# Mutating a nanobody against a MerR family regulator

The target is a MerR family transcriptional regulator from Gammaproteobacteria.

Target sequence: MKIKQHERVTGILLDEESELSLSELCRACGVPAERIIALVEEGVIEPRHRQPQWRFSGICVRRVRRAYTLERDLGINLAGAALAIELLEEIERLQAHLARVEQRRKR

Starting nanobody, numbered sequentially along the chain: EVQLVESGGGLVQPGRSLTLSCAASGSTLLGYIVGWYRQAPGKQRELVAAILYGITKYADSVKGRFTISRDNAKNSIYLQMNSLRPEDTALYYCARAKGLDSGEYYWGQGTQVTVSS

In silico complex, binder last:
């Protein structure tokens, strides 16, 4: 499948520096182009470039997969998934910050 | 690795109630999609109820009769099953997603619920 298979050394690197076409993003996420277009329209992901064609950061794969999981498993509509993803990312940033503070204090 | 242990299944008469429990160890349930699935013989496994933080989803066939809840202190989820019907007979599994971006789940071994006169 995909993502973290192995160091992510498969044919698609999933980091901020990688760049995916629309078709490559569809393949990496296992979704049709129509789904990616809807995600862009709702603001879940944003193409890095729109001309001459859409190009996406590889990190968009994570957002696409999260949106799919939230819709499939909890029935959250796409607008709600967009908000949820932003909040989850903020929680993760805060948790990472807290972990760094706690590690320093244990020294 | 997460371990999930279901309990509370049994034989009950139609119209009665039963509460299933699922205790998790190895990692927290908070912050992950976690829920109950069931499988009757010869049928596909189906979602019964799921919860993430305060958000819940129920199968149409159980809405209004079943309630999922989570107790963070006990790292456990519960399924309160009221007004049980013979068609609720199934093996009930507890499951927790490995992450919101994975699509994969940890599964318990299941607890049998049988609704029969």
């Amino acid at each position: 499948m995909k993502i973290k298979q192995h160091e992510r050394v498969t044919g698609i690197l999933l980091d901020e520096e990688s760049e995916l076409s629309l078709s490559e993003l569809c393949r990496a996420c296992g979704v049709p182009a129509e789904r990616i277009i809807a995600l862009v329209e709702e603001g879940v992901i944003e193409p890095r470039h729109r001309q001459p064609q859409w190009r996406f950061s590889g990190i968009c794969v994570r957002r696409v997969r999260r949106a799919y999981t939230l819709e499939r498993d909890l029935g959250i509509n796409l607008a709600g998934a967009a908000l949820a993803i932003e909040l989850l990312e903020e929680i993760e940033r805060l948790q990472a910050h807290l972990a760094r503070v706690e590690q320093r204090r244990k020294r | 690795e997460v371990q999930l242990v279901e309990s509370g299944g049994g034989l009950v008469q139609p119209g009665r109630s039963l509460t299933l429990s699922c205790a998790a160890s190895g990692s927290t349930l908070l912050g992950y999609i976690v829920g109950w699935y069931r499988q009757a013989p010869g049928k596909q496994r189906e979602l019964v109820a799921a919860i993430l933080y305060g958000i819940t989803k129920y199968a149409d066939s159980v809405k209004g009769r079943f309630t999922i809840s989570r107790d963070n202190a006990k790292n456990s989820i519960y399924l309160q099953m009221n007004s049980l019907r013979p068609e609720d007979t199934a093996l009930y599994y507890c499951a927790r997603a490995k992450g919101l971006d994975s699509g994969e789940y940890y599964w318990g071994q299941g607890t049998q619920v049988t609704v029969s006169s």

All structures here are computer models, and every effect on binding is predicted from them rather than measured.

## Round 1: Y to I at position 53

The nanobody's Y53, in CDR2, only grazes target L88 and I91. With isoleucine in its place, the design underperforms the starting sequence in silico. The variant has no reliable pose, and such faint original contacts do not explain the loss. Y53 stays.

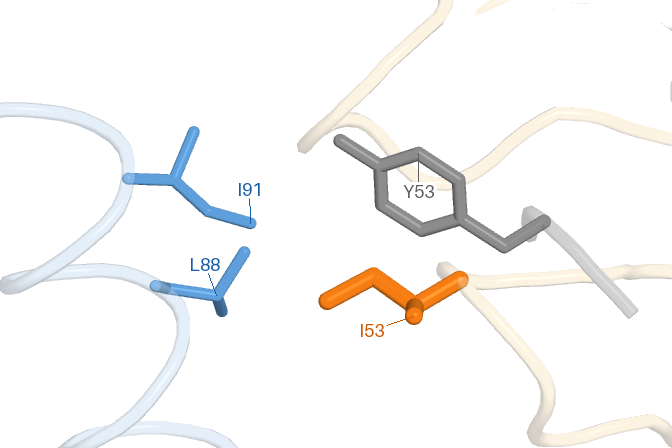
Y to I at position 53 near target L88 and I91, with the old side chain in gray, the new one in orange and target residues in blue. Here and below, any dashes link polar atoms that lie close in one sampled model; the discussion ignores those that don't recur across predictions.

## Round 2: D to Q at position 101

In CDR3, D101 rests against target R62 and forms a salt bridge with it. The glutamine variant is a poorer predicted binder than its parent, the best design so far. Its placement is uncertain, but removing a negative charge beside an arginine is a plausible cause. D101 is retained.

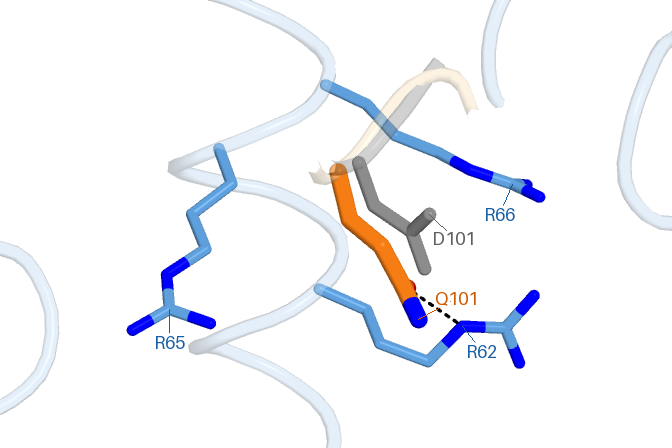
D to Q at position 101, with target R62, R65 and R66.

## Round 3: G to Y at position 103

G103, also in CDR3, makes just a glancing contact with target R72. Tyrosine here outperforms the parent in silico. Its ring lies against target C29, R65 and Y68, and it hydrogen-bonds to the C29 backbone. It probably helps by covering helical surface that glycine cannot reach while adding a polar anchor. This variant becomes the parent.

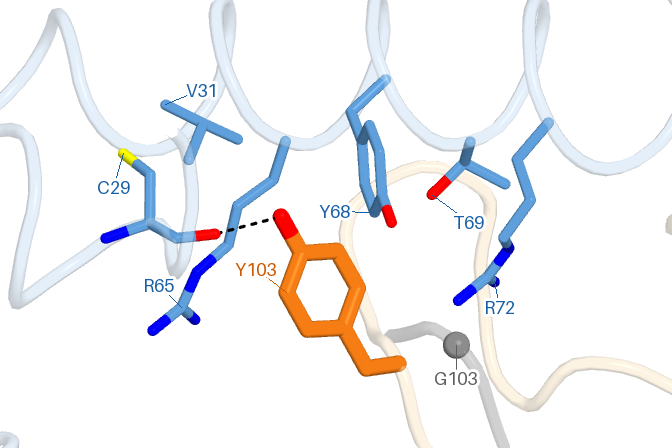
G to Y at position 103, among target C29, R65, Y68 and R72.

## Round 4: Y to F at position 103

This mutation removes the hydroxyl from Y103, which touches target C29, R65 and Y68 and bonds to the C29 backbone. The result is a poorer predicted binder. Phenylalanine still meets target R65 and Y68 but loses C29 altogether, suggesting that the hydroxyl contributes something the ring alone cannot. The parent keeps Y103.

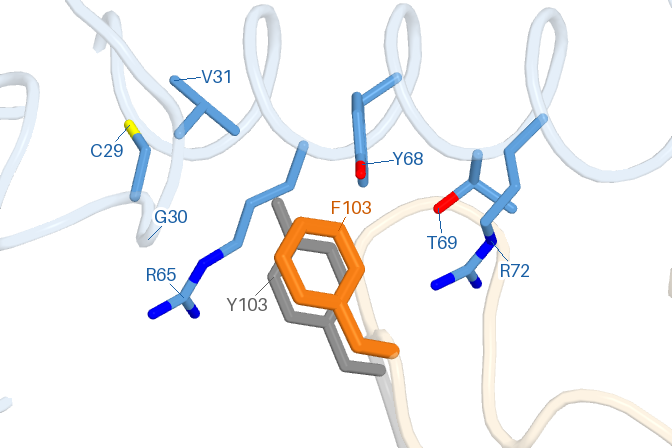
Y to F at position 103, with target C29, R65 and Y68 among the residues shown.

## Round 5: K to V at position 57 and D to W at position 101

K57, in CDR2, hydrogen-bonds to the backbone of target R72 and leans on L74. D101 lies against target R62 and R66, with a salt bridge to R62. The double mutant underperforms heavily in silico and is dropped. No dependable pose emerges. Valine has no side-chain hydrogen-bond donor, and tryptophan replaces charge with bulk, so either or both could be responsible.

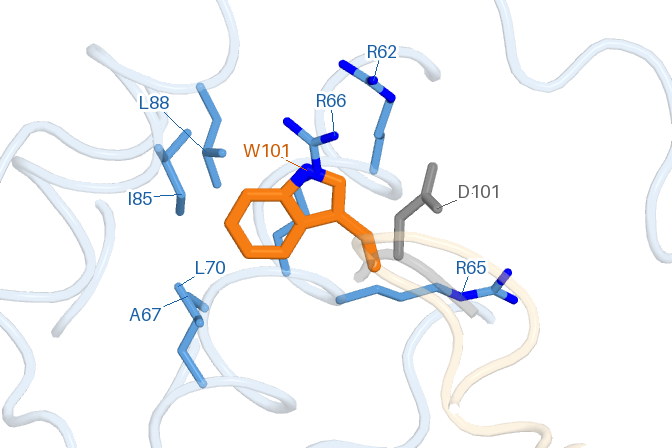
D to W at position 101, laid onto the parent's pose near target R62, R65, R66 and L70.

## Round 6: Y to D at position 103

A short, acidic side chain replaces the ring that spans target C29, R65 and Y68. This makes a poorer predicted binder, with no trustworthy placement. Although target arginines are nearby, aspartate is probably too small to replace the ring's packing or reach the C29 backbone. Y103 remains.

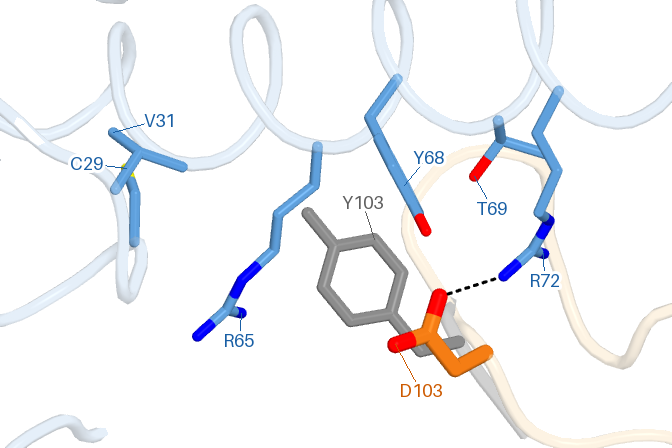
Y to D at position 103, beside target C29, R65, Y68 and R72.

## Round 7: K to I at position 57

K57, which bonds to the backbone of target R72 and contacts L74, now changes alone. In silico, isoleucine underperforms the parent, so lysine stays. The new contacts cannot be assigned with confidence. A hydrophobic side chain might suit target L74, but it cannot bond to the neighboring backbone, and that polar link appears to matter.

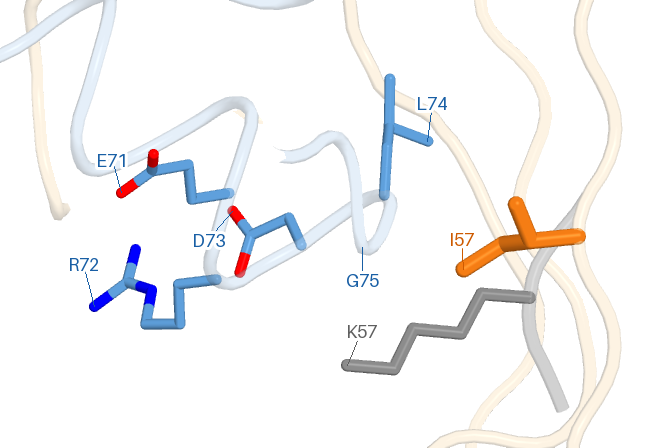
K to I at position 57, alongside target E71 through G75.

## Round 8: Y to R at position 103

Arginine takes the place of Y103, the partner of target C29, R65 and Y68. The variant is a poorer predicted binder and is set aside. Its pose is unresolved. Arginine has length and hydrogen-bond donors, but it lacks tyrosine's rigid aromatic ring and may be repelled by target R65 and R72.

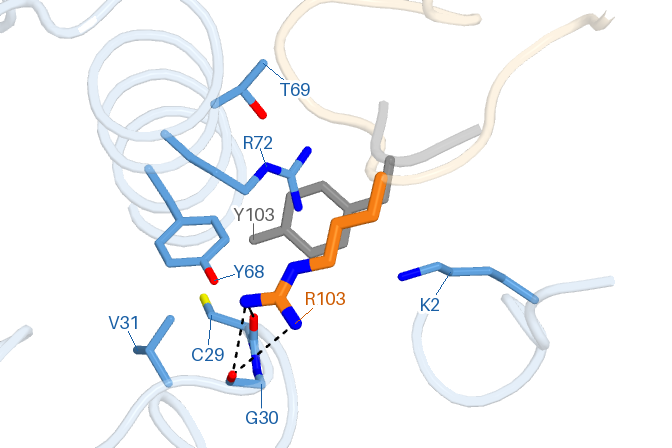
Y to R at position 103, near target C29, Y68, T69 and R72.

## Round 9: K to N at position 57 and Y to D at position 103

In the parent, K57 engages target L74 and the R72 backbone, while Y103 covers target C29, R65 and Y68. Together the mutations underperform in silico, and neither is kept. N57 holds on to target L74 and hydrogen-bonds to the D73 backbone, whereas D103 merely brushes target R72. Round 6 shows that D103 alone can cause a loss, so this says little about asparagine.

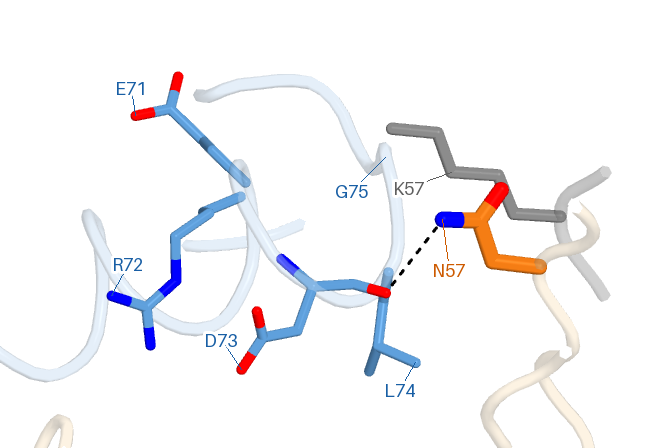
K to N at position 57, with target E71 through G75.

## Round 10: G to D at position 99

G99 sits in CDR3 without any lasting contact with the target. Aspartate here gives a better predicted binder and is carried forward.

D99 makes no persistent contact either, but the interface changes around it. Nanobody L100 trades target L88 for L70, D101 gains a backbone hydrogen bond to target R65, and nanobody W107 meets target I3. The benefit is probably indirect: replacing a flexible glycine may favor a loop shape that presents its neighbors better.

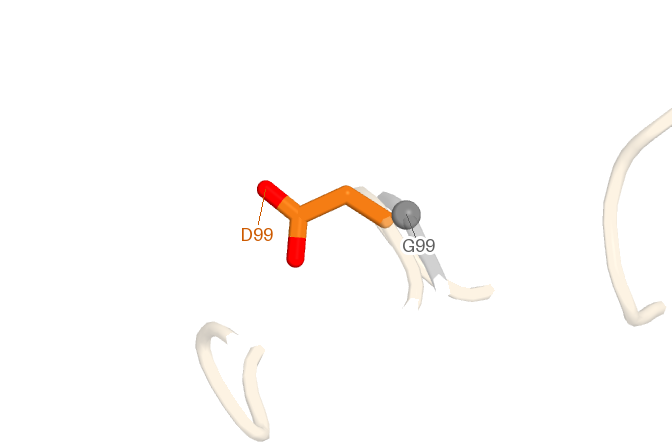
G to D at position 99, with no target residue close enough to draw.

## Round 11: L to M at position 52 and D to Q at position 101

L52, in CDR2, touches target L74. D101 has its salt bridge and packing with target R62, plus the backbone bond to R65. The pair outperforms the parent in silico, and both mutations are adopted.

M52 still meets target L74. Q101 gives up the salt bridge, keeps the other contacts and hydrogen-bonds to target R66. Elsewhere, nanobody I55 picks up target I76, and W107 leaves target I3. Glutamine alone is unfavorable in round 2, so either methionine compensates or the loop, now carrying D99 and Y103, accommodates it better.

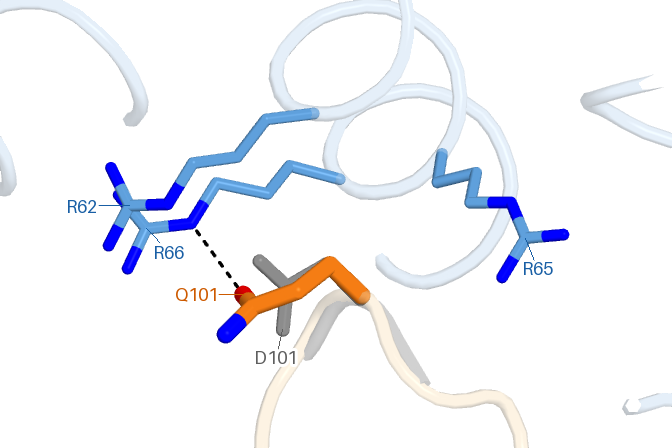
D to Q at position 101, facing target R62, R65 and R66.

## Round 12: I to L at position 55, Q to D at position 101 and Y to G at position 103

I55, in CDR2, contacts target I76, and Q101 engages target R62, R65 and R66. Y103 now lies against target I3, R65 and Y68 while bonding to the C29 backbone. The triple mutant is a far poorer predicted binder and is discarded.

L55 keeps target I76, and D101 forms salt bridges with target R62 and R66, but G103 only skims target R72. Losing the tyrosine looks like the main cost, consistent with round 3, although this variant does not isolate it.

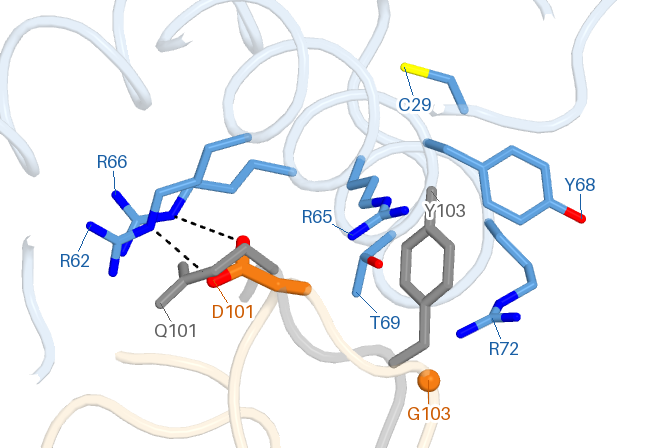
Q to D at position 101 and Y to G at position 103, with target C29, R62, R65, R66 and Y68.

## Round 13: L to E at position 100 and Y to W at position 103

L100, in CDR3, nestles against target R66 and L70, and its backbone hydrogen-bonds to target T69. Y103 contacts target I3, C29, R65 and Y68. The variant underperforms by a wide margin in silico, leaving the parent unchanged. It has no convincing pose. Glutamate may put charge where nonpolar packing is needed, and tryptophan is bulkier than tyrosine and lacks its hydroxyl, but their effects cannot be separated.

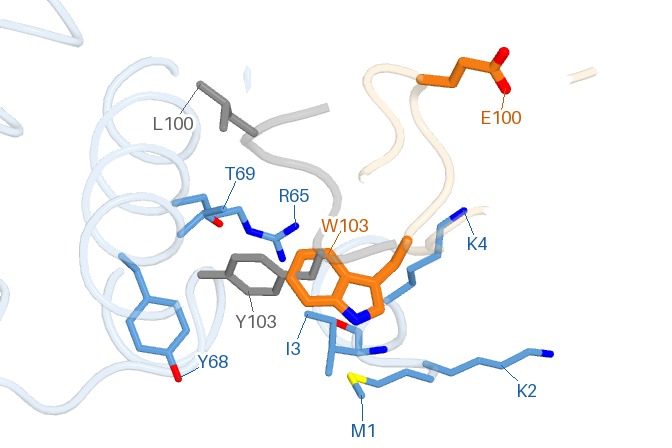
L to E at position 100 and Y to W at position 103, laid onto the parent's pose near target I3, R65, Y68 and T69.

## Round 14: I to N at position 33 and K to I at position 57

I33, in CDR1, sits against target D73 and L74, while K57 meets target L74 and the R72 backbone. A much poorer predicted binder results, and it is not kept. The model cannot place it reliably. The loss exceeds that of I57 alone in round 7, hinting that nonpolar packing at position 33 also matters, though the parents differ.

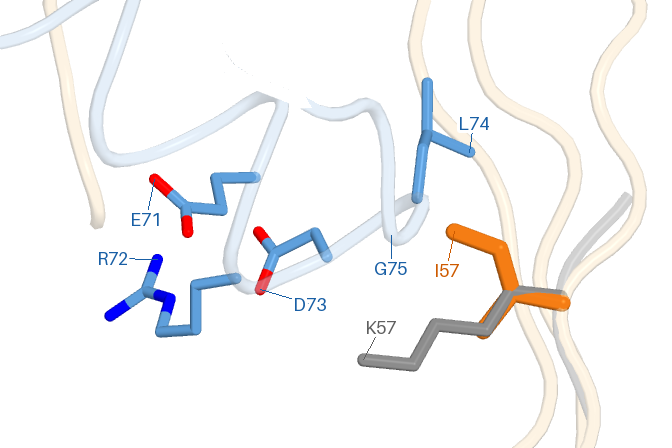
K to I at position 57, laid onto the parent's pose beside target E71 through G75.

## Round 15: K to R at position 57

This mutation preserves the positive charge of K57, which contacts target L74 and bonds to the R72 backbone. The variant roughly matches the parent in silico. R57 keeps those interactions and adds target G75, while nanobody I55 loses target I76. Arginine seems to do much the same job as lysine, and the parent stays as it is.

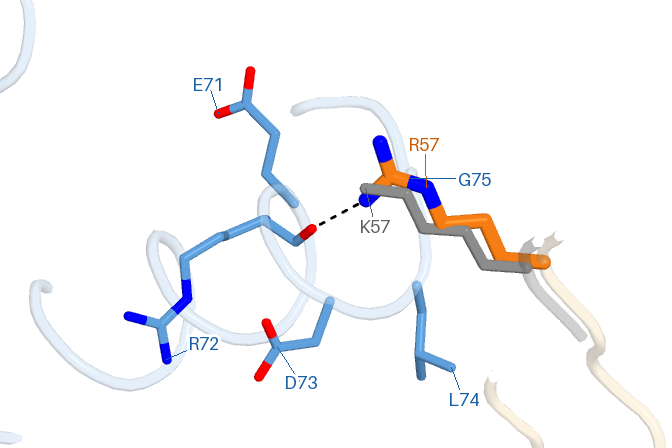
K to R at position 57, next to target E71 through G75.

## Round 16: M to L at position 52, K to P at position 98 and Y to G at position 103

M52 touches target L74, K98 in CDR3 has no stable target contact, and Y103 meets target I3, C29, R65 and Y68. In silico, this combination greatly underperforms the parent and is rejected.

The pose shifts. L52 retains target L74, but P98 only grazes target R66 and T69, and G103 scarcely reaches target R65. Nanobody I33 gains target T69 and L70, and nanobody Y37 bonds to target D73. Meanwhile, I55 loses target I76, and L100 loses target R66 and T69. Removing the ring and constraining the backbone with proline may together unseat CDR3.

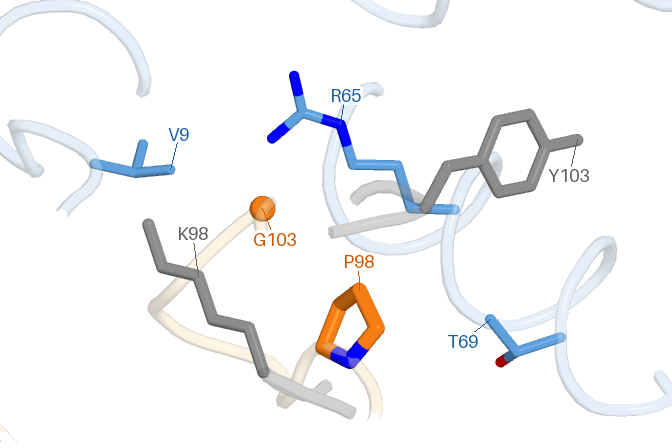
K to P at position 98 and Y to G at position 103, with the parent laid onto the new pose near target V9, R65 and T69.

## Round 17: K to N at position 57, A to N at position 97 and Q to E at position 101

K57 engages target L74 and the R72 backbone, A97 in CDR3 has no consistent target contact, and Q101 meets target R62, R65 and R66. The variant is a better predicted binder, and all three mutations are kept.

N57 lies against target D73 and L74 and bonds to the D73 backbone, while N97 finds no steady partner. E101 forms salt bridges with target R62 and R66 and preserves the backbone bond to R65. Nanobody Y105 gains a hydrogen bond to target R72. Glutamate plausibly combines glutamine's reach with aspartate's charge, but no single mutation can take the credit.

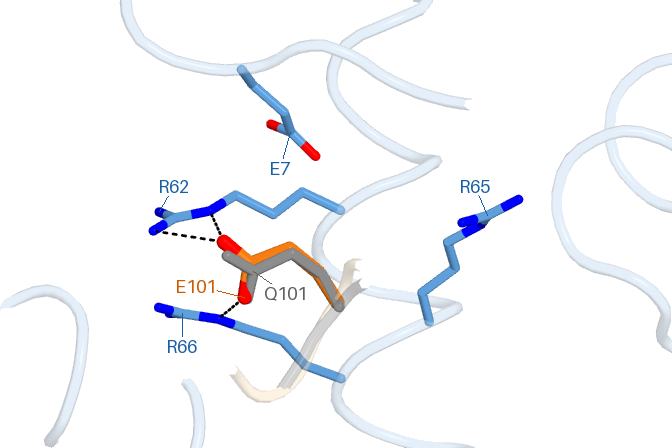
Q to E at position 101, with target E7, R62, R65 and R66.

## What the target favors

The round 17 design is the best overall and a far better predicted binder than the start. It carries M52, N57, N97, D99, E101 and Y103, and its interface is modelled with confidence.

Final sequence: EVQLVESGGGLVQPGRSLTLSCAASGSTLLGYIVGWYRQAPGKQRELVAAIMYGITNYADSVKGRFTISRDNAKNSIYLQMNSLRPEDTALYYCARNKDLESYEYYWGQGTQVTVSS

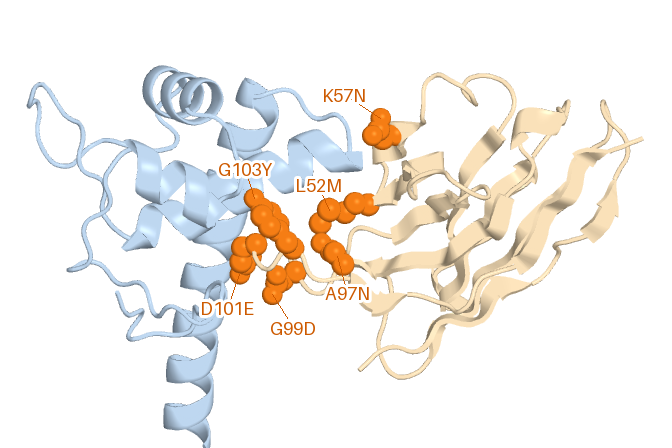
The final complex, with the target in pale blue, the nanobody in pale orange and side chains that differ from the start as orange spheres.

In CDR3, the predictions most clearly favor tyrosine at position 103, with its ring against target R65 and Y68 and a hydrogen bond to the C29 backbone. Glutamate at 101 complements target R62 and R66, though it is tested only in combination. Leucine at 100 supplies packing against target R66 and L70, and the unmutated Y105 bonds to target R72 and D73. Aspartate at 99 is favored over glycine, apparently for its effect on the loop.

Around target L74, the best model gathers the nonpolar nanobody residues I33, M52 and I55. Beside them, the predictions favor a side chain at position 57 that can donate a hydrogen bond to the target backbone, as lysine, arginine and asparagine do.

The predictions argue against replacing Y103, even with phenylalanine, and against isoleucine at position 53 or 57. Valine at 57, asparagine at 33, proline at 98, glutamate at 100 and tryptophan at 101 also warrant caution, although each appears only alongside other mutations.